Biochemist: A loop methionine stands out at this site, sharing a hydrophobic patch with a leucine and a phenylalanine. The target is a eukaryotic peptidyl-prolyl cis-trans isomerase, and the binder is an 87-residue miniprotein.

Target: MSKKGGAKKPAAGGGGDEKLKPASQVKCRHILCEKQSKILEAKTRIDNGEDFATVAREMSEDKARQGGDLGWFPRGRMVGDFEKVAFSLKKGEMSAPVKTAHGYHLIKCEDRK

Starting binder: GLSEEDRRAFERFIRRELRKFRRRKRRARSAFDRYLTFRRFVRKVVEYGGLPSEDFEDVPEEVGDDPRLLREYIRYIKRRFYEYYNQ

Predicted complex (target, then binder):
């Protein structure tokens, strides 16, 4: 029997897997900073209400001019912790900092399908 | 103007960074890793040359994966460097 709608875990509705269906593609933005202190500053600005894309334009070391836009991508394109986190996000959700060989990322899910 | 020594130093720097790029690319584990490795190469070269970094953010990702496109793009960066300092 599936669980009733205890929304204690991810998002509203709760229970089972009904809210975050497996996605074949996600549309994301990211902010990349080589230094941890810089990515934490970016996170603080966003947590305080600044727009993700605006902070990306000012602070990201990749895709800054595009507000960090990575467009749509399927599983397998990014692999590792970046991809694992990207596909775990609900629409509108931003990740904690993710460490990769390229530095530190904040990832925001704009859409999934 | 741009001295011959400065031009040669920039070209030597590009060659060193290109060797690092090729080594890192062989170790990349995803298309995204390859892309970010290429972006690091471009960023390092543009920063060394003092070129405006925003002009080099929109390079298509396939450029780093195609030796012909990469050669053409490196020629473009060199031309931008020469023009920027010989104006």
């Amino acid at each position: 029997m599936s669980k009733k709608g205890g929304a204690k875990k991810p998002a509203a509705g709760g229970g089972g897997d009904e809210k975050l269906k497996p996605a074949s593609q996600v549309k994301c933005r990211h902010i990349l900073c080589e230094k941890q202190s810089k990515i934490l500053e970016a996170k603080t600005r966003i947590d305080n209400g600044e727009d993700f894309a605006t902070v990306a334009r000012e602070m990201s070391e990749d895709k800054a001019r595009q507000g960090g836009d990575l467009g749509w991508f399927p599983r397998g394109r990014m692999v590792g912790d970046f991809e694992k986190v990207a596909f775990s996000l609900k629409k509108g959700e931003m990740s904690a900092p993710v460490k990769t060989a390229h530095g530190y990322h904040l990832i925001k899910c704009e859409d999934r399908k | 103007g741009l001295s011959e020594e400065d031009r040669r130093a920039f070209e030597r720097f590009i060659r060193r960074e290109l060797r690092k790029f090729r080594r890192r690319k062989r170790r990349a584990r995803s298309a995204f890793d390859r892309y970010l490795t290429f972006r690091r190469f471009v960023r390092k070269v543009v920063e060394y040359g003092g070129l405006p970094s925003e002009d080099f953010e929109d390079v298509p990702e396939e450029v780093g994966d195609d030796p012909r496109l990469l050669r053409e793009y490196i020629r473009y960066i060199k031309r931008r460097f020469y023009e920027y300092y010989n104006q």

How do they meet?

Structural biologist: All the structures and binding effects here are computed, not measured. The binder's second helix puts F32 on that patch, the target's L70, M78 and F82. Binder D33 hydrogen-bonds to target H102, and binder Y35, L36 and R39 gather around target D62. Binder E57 and D58, in a loop, reach target R65.

Biochemist: The first round swaps in E57T. Is it predicted to bind weaker than the starting design, our reference, or stronger?

Structural biologist: Probably neither; the prediction is roughly equal. E57 hydrogen-bonds to the backbone of target R65, whereas threonine rests on target A64 and makes a backbone bond to target K63. Binder D58 loses its salt bridge to target R65, but binder D55 gains one. These and other shifts seem to cancel, and the reference stays.

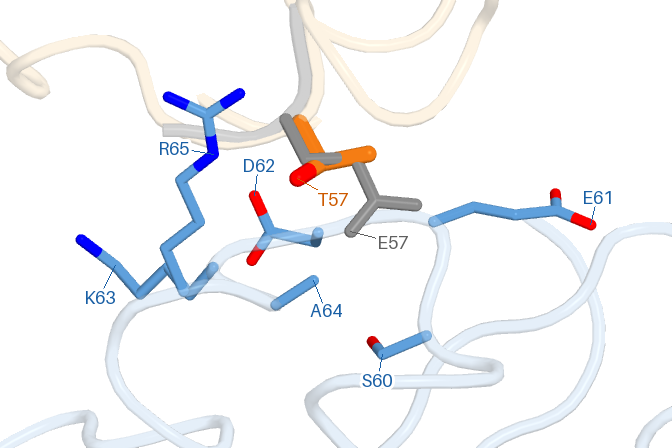
E57T near target K63, A64 and R65, with the old binder laid onto the new pose; the old side chain is gray, the new one orange and target residues blue. Throughout, dashed lines are the polar contacts of just the one model drawn; the text goes by what most predictions agree on, which may be fewer bonds.

Biochemist: What is the expected outcome of R39E?

Structural biologist: Likely severely impaired. R39, on the second helix, forms a salt bridge with target D62, and the variant has no reliable placement on the target. I infer that an acid is repelled by target E61 and D62.

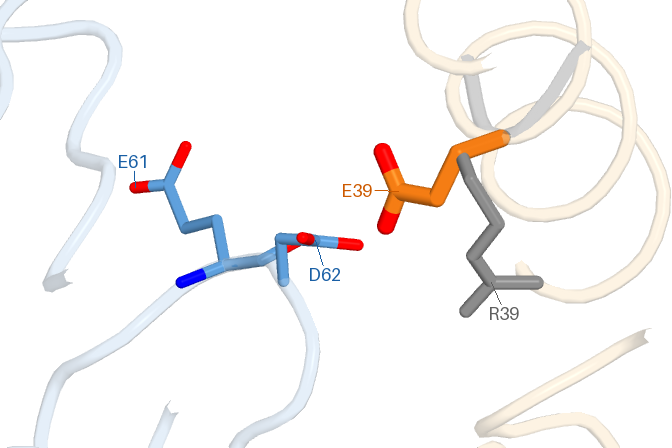
R39E near target E61 and D62, with the variant laid onto the earlier design's pose.

Biochemist: Up, down or flat after Y35R?

Structural biologist: Up, by prediction, so this becomes the reference. The tyrosine hydrogen-bonds to target D62 and lies against D62 and K63. Arginine makes a salt bridge with D62, despite the like charge of K63 nearby. Binder R43 also picks up target E34 and E61, while backbone bonds to target R77 go. Better charge pairing along the helix plausibly outweighs that loss.

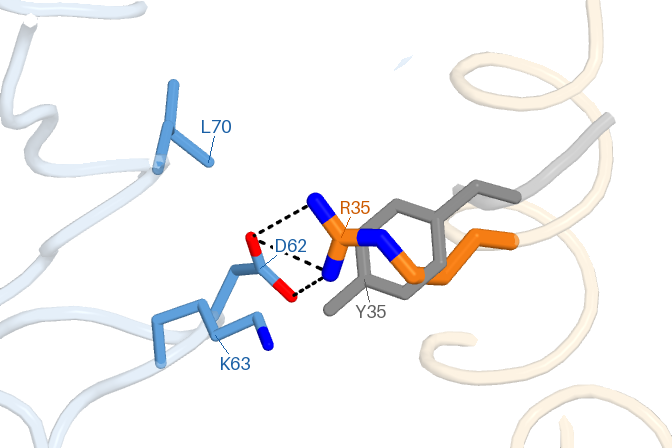
Y35R beside target D62, K63 and L70.

Biochemist: With F32Y, R43A and D58S together, would the binder be expected to lose grip?

Structural biologist: Yes, its predicted grip loosens drastically, with no dependable pose to inspect. The swaps add a hydroxyl at the hydrophobic patch, remove R43's bridges to target E34 and E61, and remove the charge D58 offers target R65. This round cannot separate their effects.

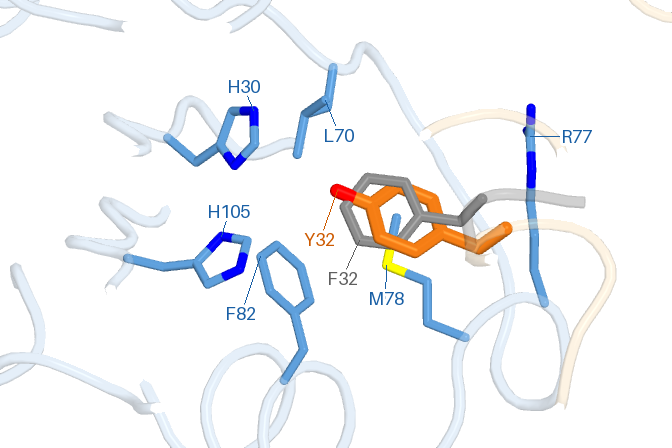
F32Y among target H30, L70, R77, M78, F82 and H105.

Biochemist: Is F32L alone predicted to bind weaker or stronger?

Structural biologist: Weaker, most likely, as modelled. In the reference, the phenylalanine nestles against target H30, L70, M78 and F82. The leucine variant cannot be placed with confidence, but I suspect a smaller, branched side chain covers that surface poorly.

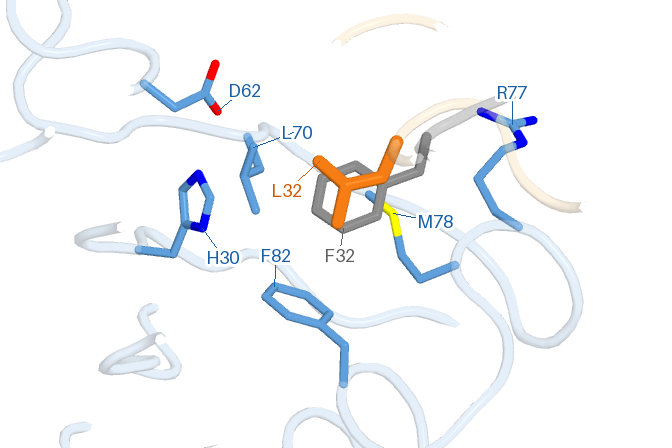
F32L among target H30, D62, L70, R77, M78 and F82.

Biochemist: What do you expect from E57H?

Structural biologist: Likely impaired relative to the reference. The glutamate now only grazes target A64 and R65, and histidine leans on R65. Elsewhere, binder R39 replaces R35 on target D62, and binder F32 slips off target H30. That rearrangement, or the loss of an acid near R65, may explain the cost.

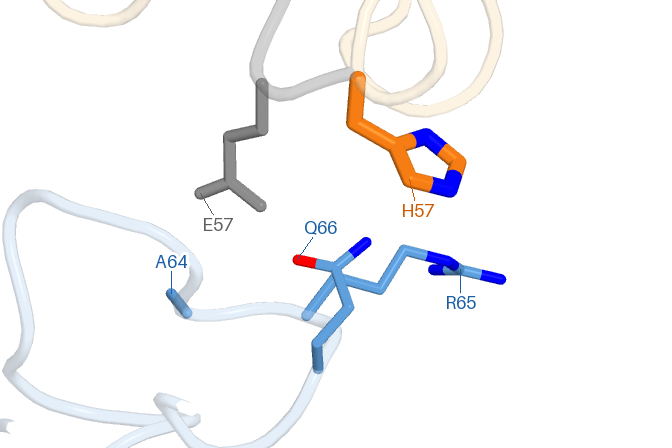
E57H beside target A64, R65 and Q66.

Biochemist: And F32M: up, down or flat?

Structural biologist: Down, in the prediction, and its pose is uncertain. Methionine is hydrophobic but flexible, and lacks the flat ring that meets target H30, L70, M78 and F82. Taken with leucine, it suggests that greasiness alone is insufficient.

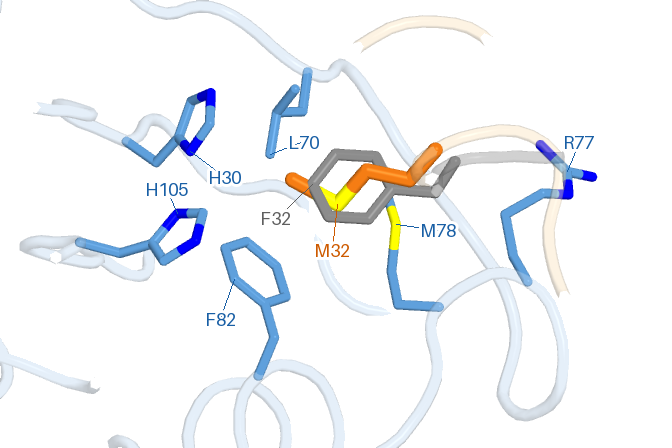
F32M among target H30, L70, R77, M78, F82 and H105.

Biochemist: Is D58Q expected to cost the binder its grip?

Structural biologist: Its modelled grip does loosen. The aspartate pairs with target R65 and hydrogen-bonds to target Q66, while neutral glutamine finds no lasting partner. Again binder R39 takes over target D62 from R35, and binder F32 leaves target H30. The loop's charge may help keep the helix seated.

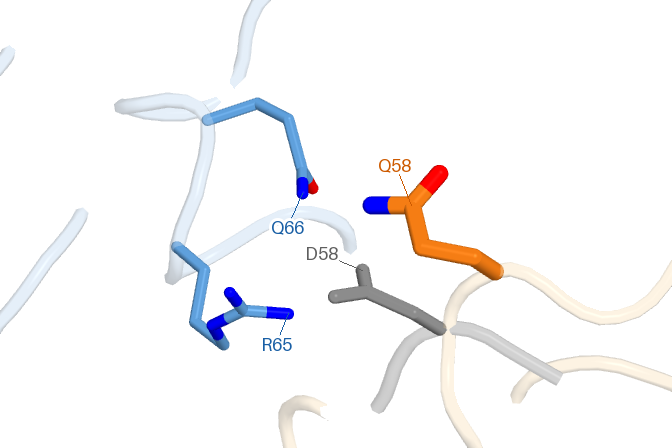
D58Q beside target R65 and Q66.

Biochemist: Is the predicted binding weaker or stronger with R29Q?

Structural biologist: Stronger, most likely, and it joins Y35R in the reference. R29, in the loop before the second helix, rests on target V79, which glutamine only brushes. No new contact appears, so the contacts don't explain the gain.

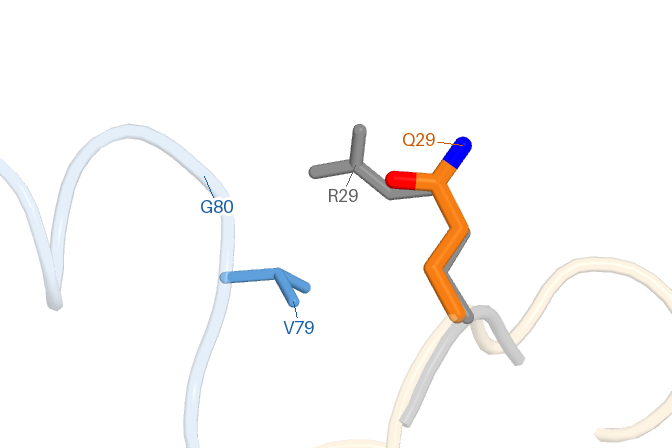
R29Q beside target V79 and G80.

Biochemist: How should F32W compare with that reference?

Structural biologist: Likely comparable, so phenylalanine stays. Tryptophan meets the same target residues, H30, L70, M78 and F82, though binder L36 loses touch with target L32. The patch apparently accepts a larger aromatic ring without rewarding it.

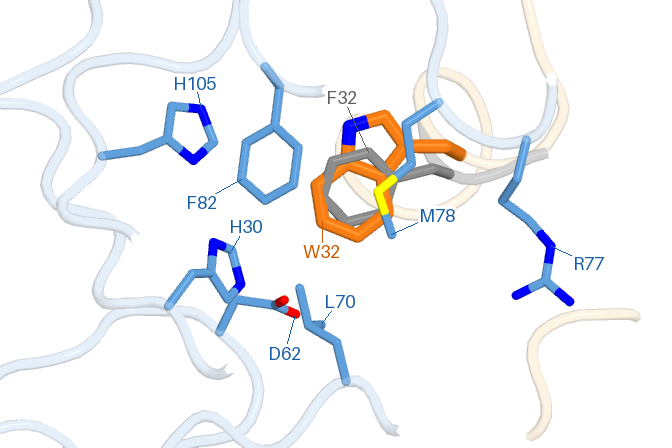
F32W among target H30, D62, L70, R77, M78, F82 and H105.

Biochemist: Which way does predicted binding go after R40H?

Structural biologist: Down, as computed. In the reference, R40 reaches from the second helix to form a salt bridge with target E34. Histidine hardly reaches that glutamate. Being shorter and mostly neutral, it is presumably a poor substitute.

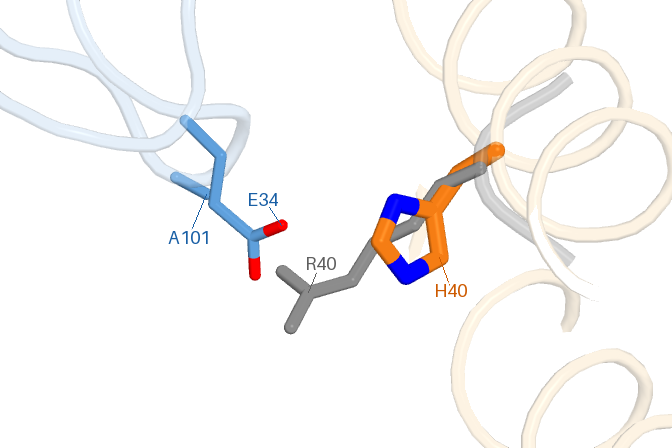
R40H near target E34 and A101.

Biochemist: F32L comes up again, now alongside Q29. Would it be expected to lose grip?

Structural biologist: Yes, the predicted loss is large. This time there is a pose to read: leucine keeps target M78 and F82 but gives up H30 and L70. Binder R43 also loses its bridge to target E34, although binder R39 gains one to target D62. That supports the idea that the ring spans a patch leucine only partly covers.

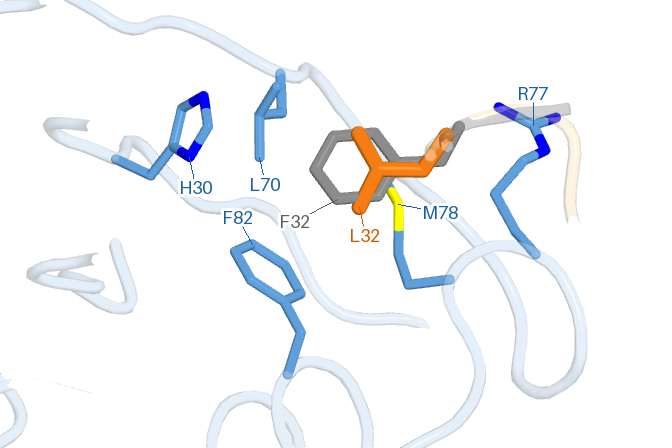
F32L among target H30, L70, R77, M78 and F82.

Biochemist: Is D58S by itself expected to bind weaker or stronger?

Structural biologist: Much weaker, the prediction says. The salt bridge to target R65 goes, serine makes no stable contact, and binder E54 loses its backbone hydrogen bond to R65. With glutamine also falling short, I infer that polarity cannot replace the negative charge.

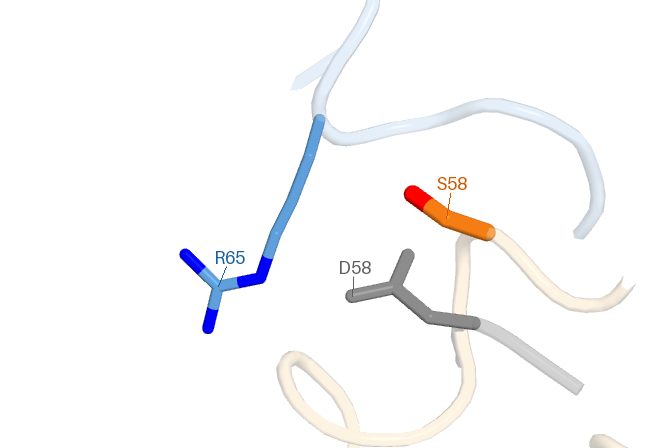
D58S beside target R65.

Biochemist: What is the forecast for R39Y, R40F and D58N together?

Structural biologist: Likely severely impaired, with no trustworthy pose. R39 only skims target D62 in the reference, but R40 bridges to target E34 and D58 to target R65. Losing those charges fits the earlier single swaps, though I cannot divide the blame.

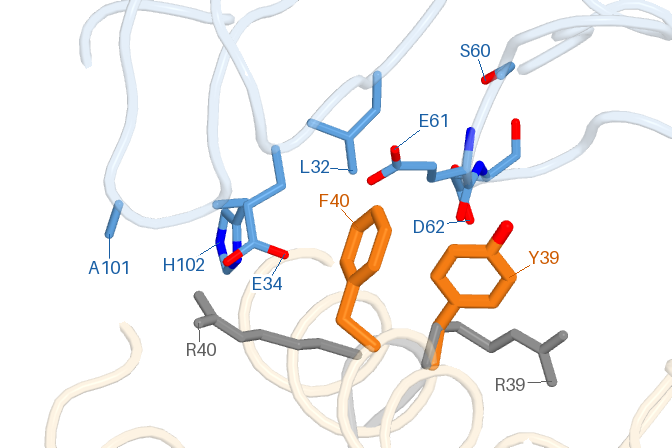
R40F and R39Y near target L32, E34, E61, D62 and H102, with the variant laid onto the earlier design's pose.

Biochemist: Up, down or flat for Q29K, F32L and R40F?

Structural biologist: Far down, by prediction, and the variant has no convincing placement. Q29 has little contact with target V79 to lose. The other swaps remove the ring from the hydrophobic patch and the bridge to target E34. F32L alone is already costly, so this says little about lysine at binder position 29.

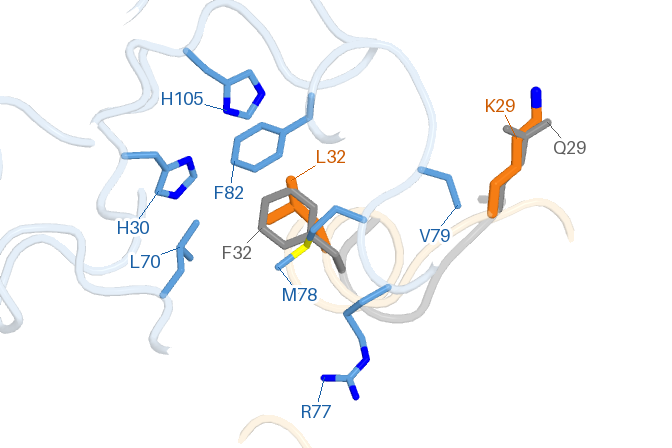
F32L and Q29K near target H30, L70, M78, V79 and F82.

Biochemist: Would E17R, R39V and D65N together loosen the modelled grip?

Structural biologist: No, the predicted grip tightens greatly, and all three enter the reference. Binder positions 17 and 65, on the first and third helices, have no persistent target contact before or after. At binder position 39, a glancing touch on target D62 becomes a glancing touch on E61 and D62. The contacts don't account for the gain, and no swap can be credited alone.

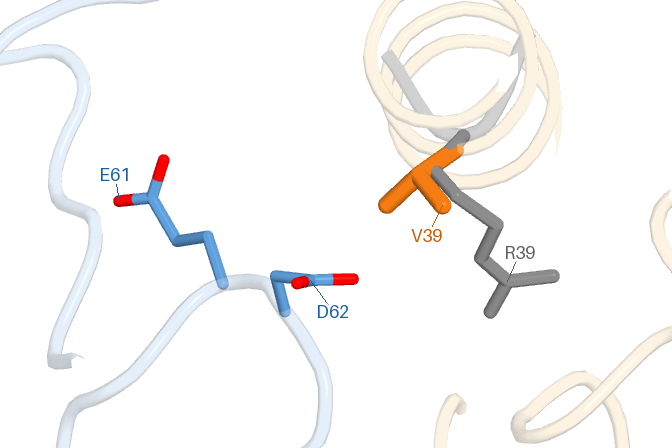
R39V beside target E61 and D62.

Biochemist: With R35W, V39Y and R40Q together, is the variant predicted to bind weaker or stronger?

Structural biologist: Far weaker, as computed, with the pose unresolved. R35 can no longer pair with target D62, nor R40 with target E34, and bulky rings arrive at binder positions 35 and 39. Lost charge pairing is a reasonable guess, but crowding could contribute.

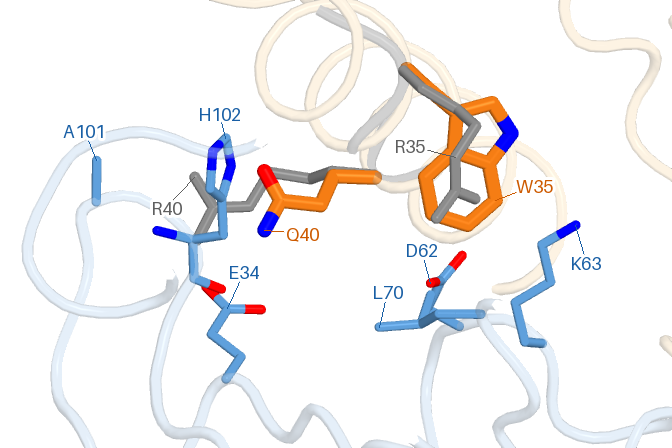
R35W and R40Q near target E34, D62, K63 and H102, with the variant laid onto the earlier design's pose.

Biochemist: Which design comes out best overall?

Structural biologist: The one carrying E17R, R29Q, Y35R, R39V and D65N. It is predicted to bind far better than the start, and its interface is modelled with confidence.

Final binder: GLSEEDRRAFERFIRRRLRKFRRRKRRAQSAFDRRLTFVRFVRKVVEYGGLPSEDFEDVPEEVGNDPRLLREYIRYIKRRFYEYYNQ

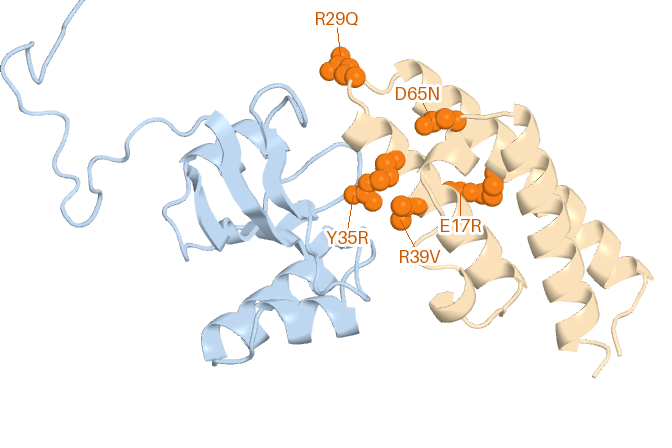
The whole final complex, with the target pale blue, the binder pale orange and side chains that differ from the start as orange spheres.

Biochemist: So what does this target want from a binder?

Structural biologist: The predictions favor an aromatic ring at binder position 32, over target L70, M78 and F82, with phenylalanine and tryptophan about equal. Beside it, binder D33 bonds to target H102, and binder L36 lies against target L32, D62 and H102, though neither is varied here.

They also favor positive charges along the second helix: binder R35 for target D62, R40 and K44 for target E34, and R43 for target E34 and E61. The evidence from single swaps covers R35 and R40. The binder's loop should be acidic, above all at D58, which engages target R65 and Q66, while binder E54 and E57 also hold R65.

At the edges, glutamine is preferred to arginine at binder position 29, and a small valine is accommodated at 39. The swaps to avoid, on these predictions, are leucine or methionine at 32, glutamate at 39, histidine at 40 or 57, and neutral replacements for the aspartate at 58.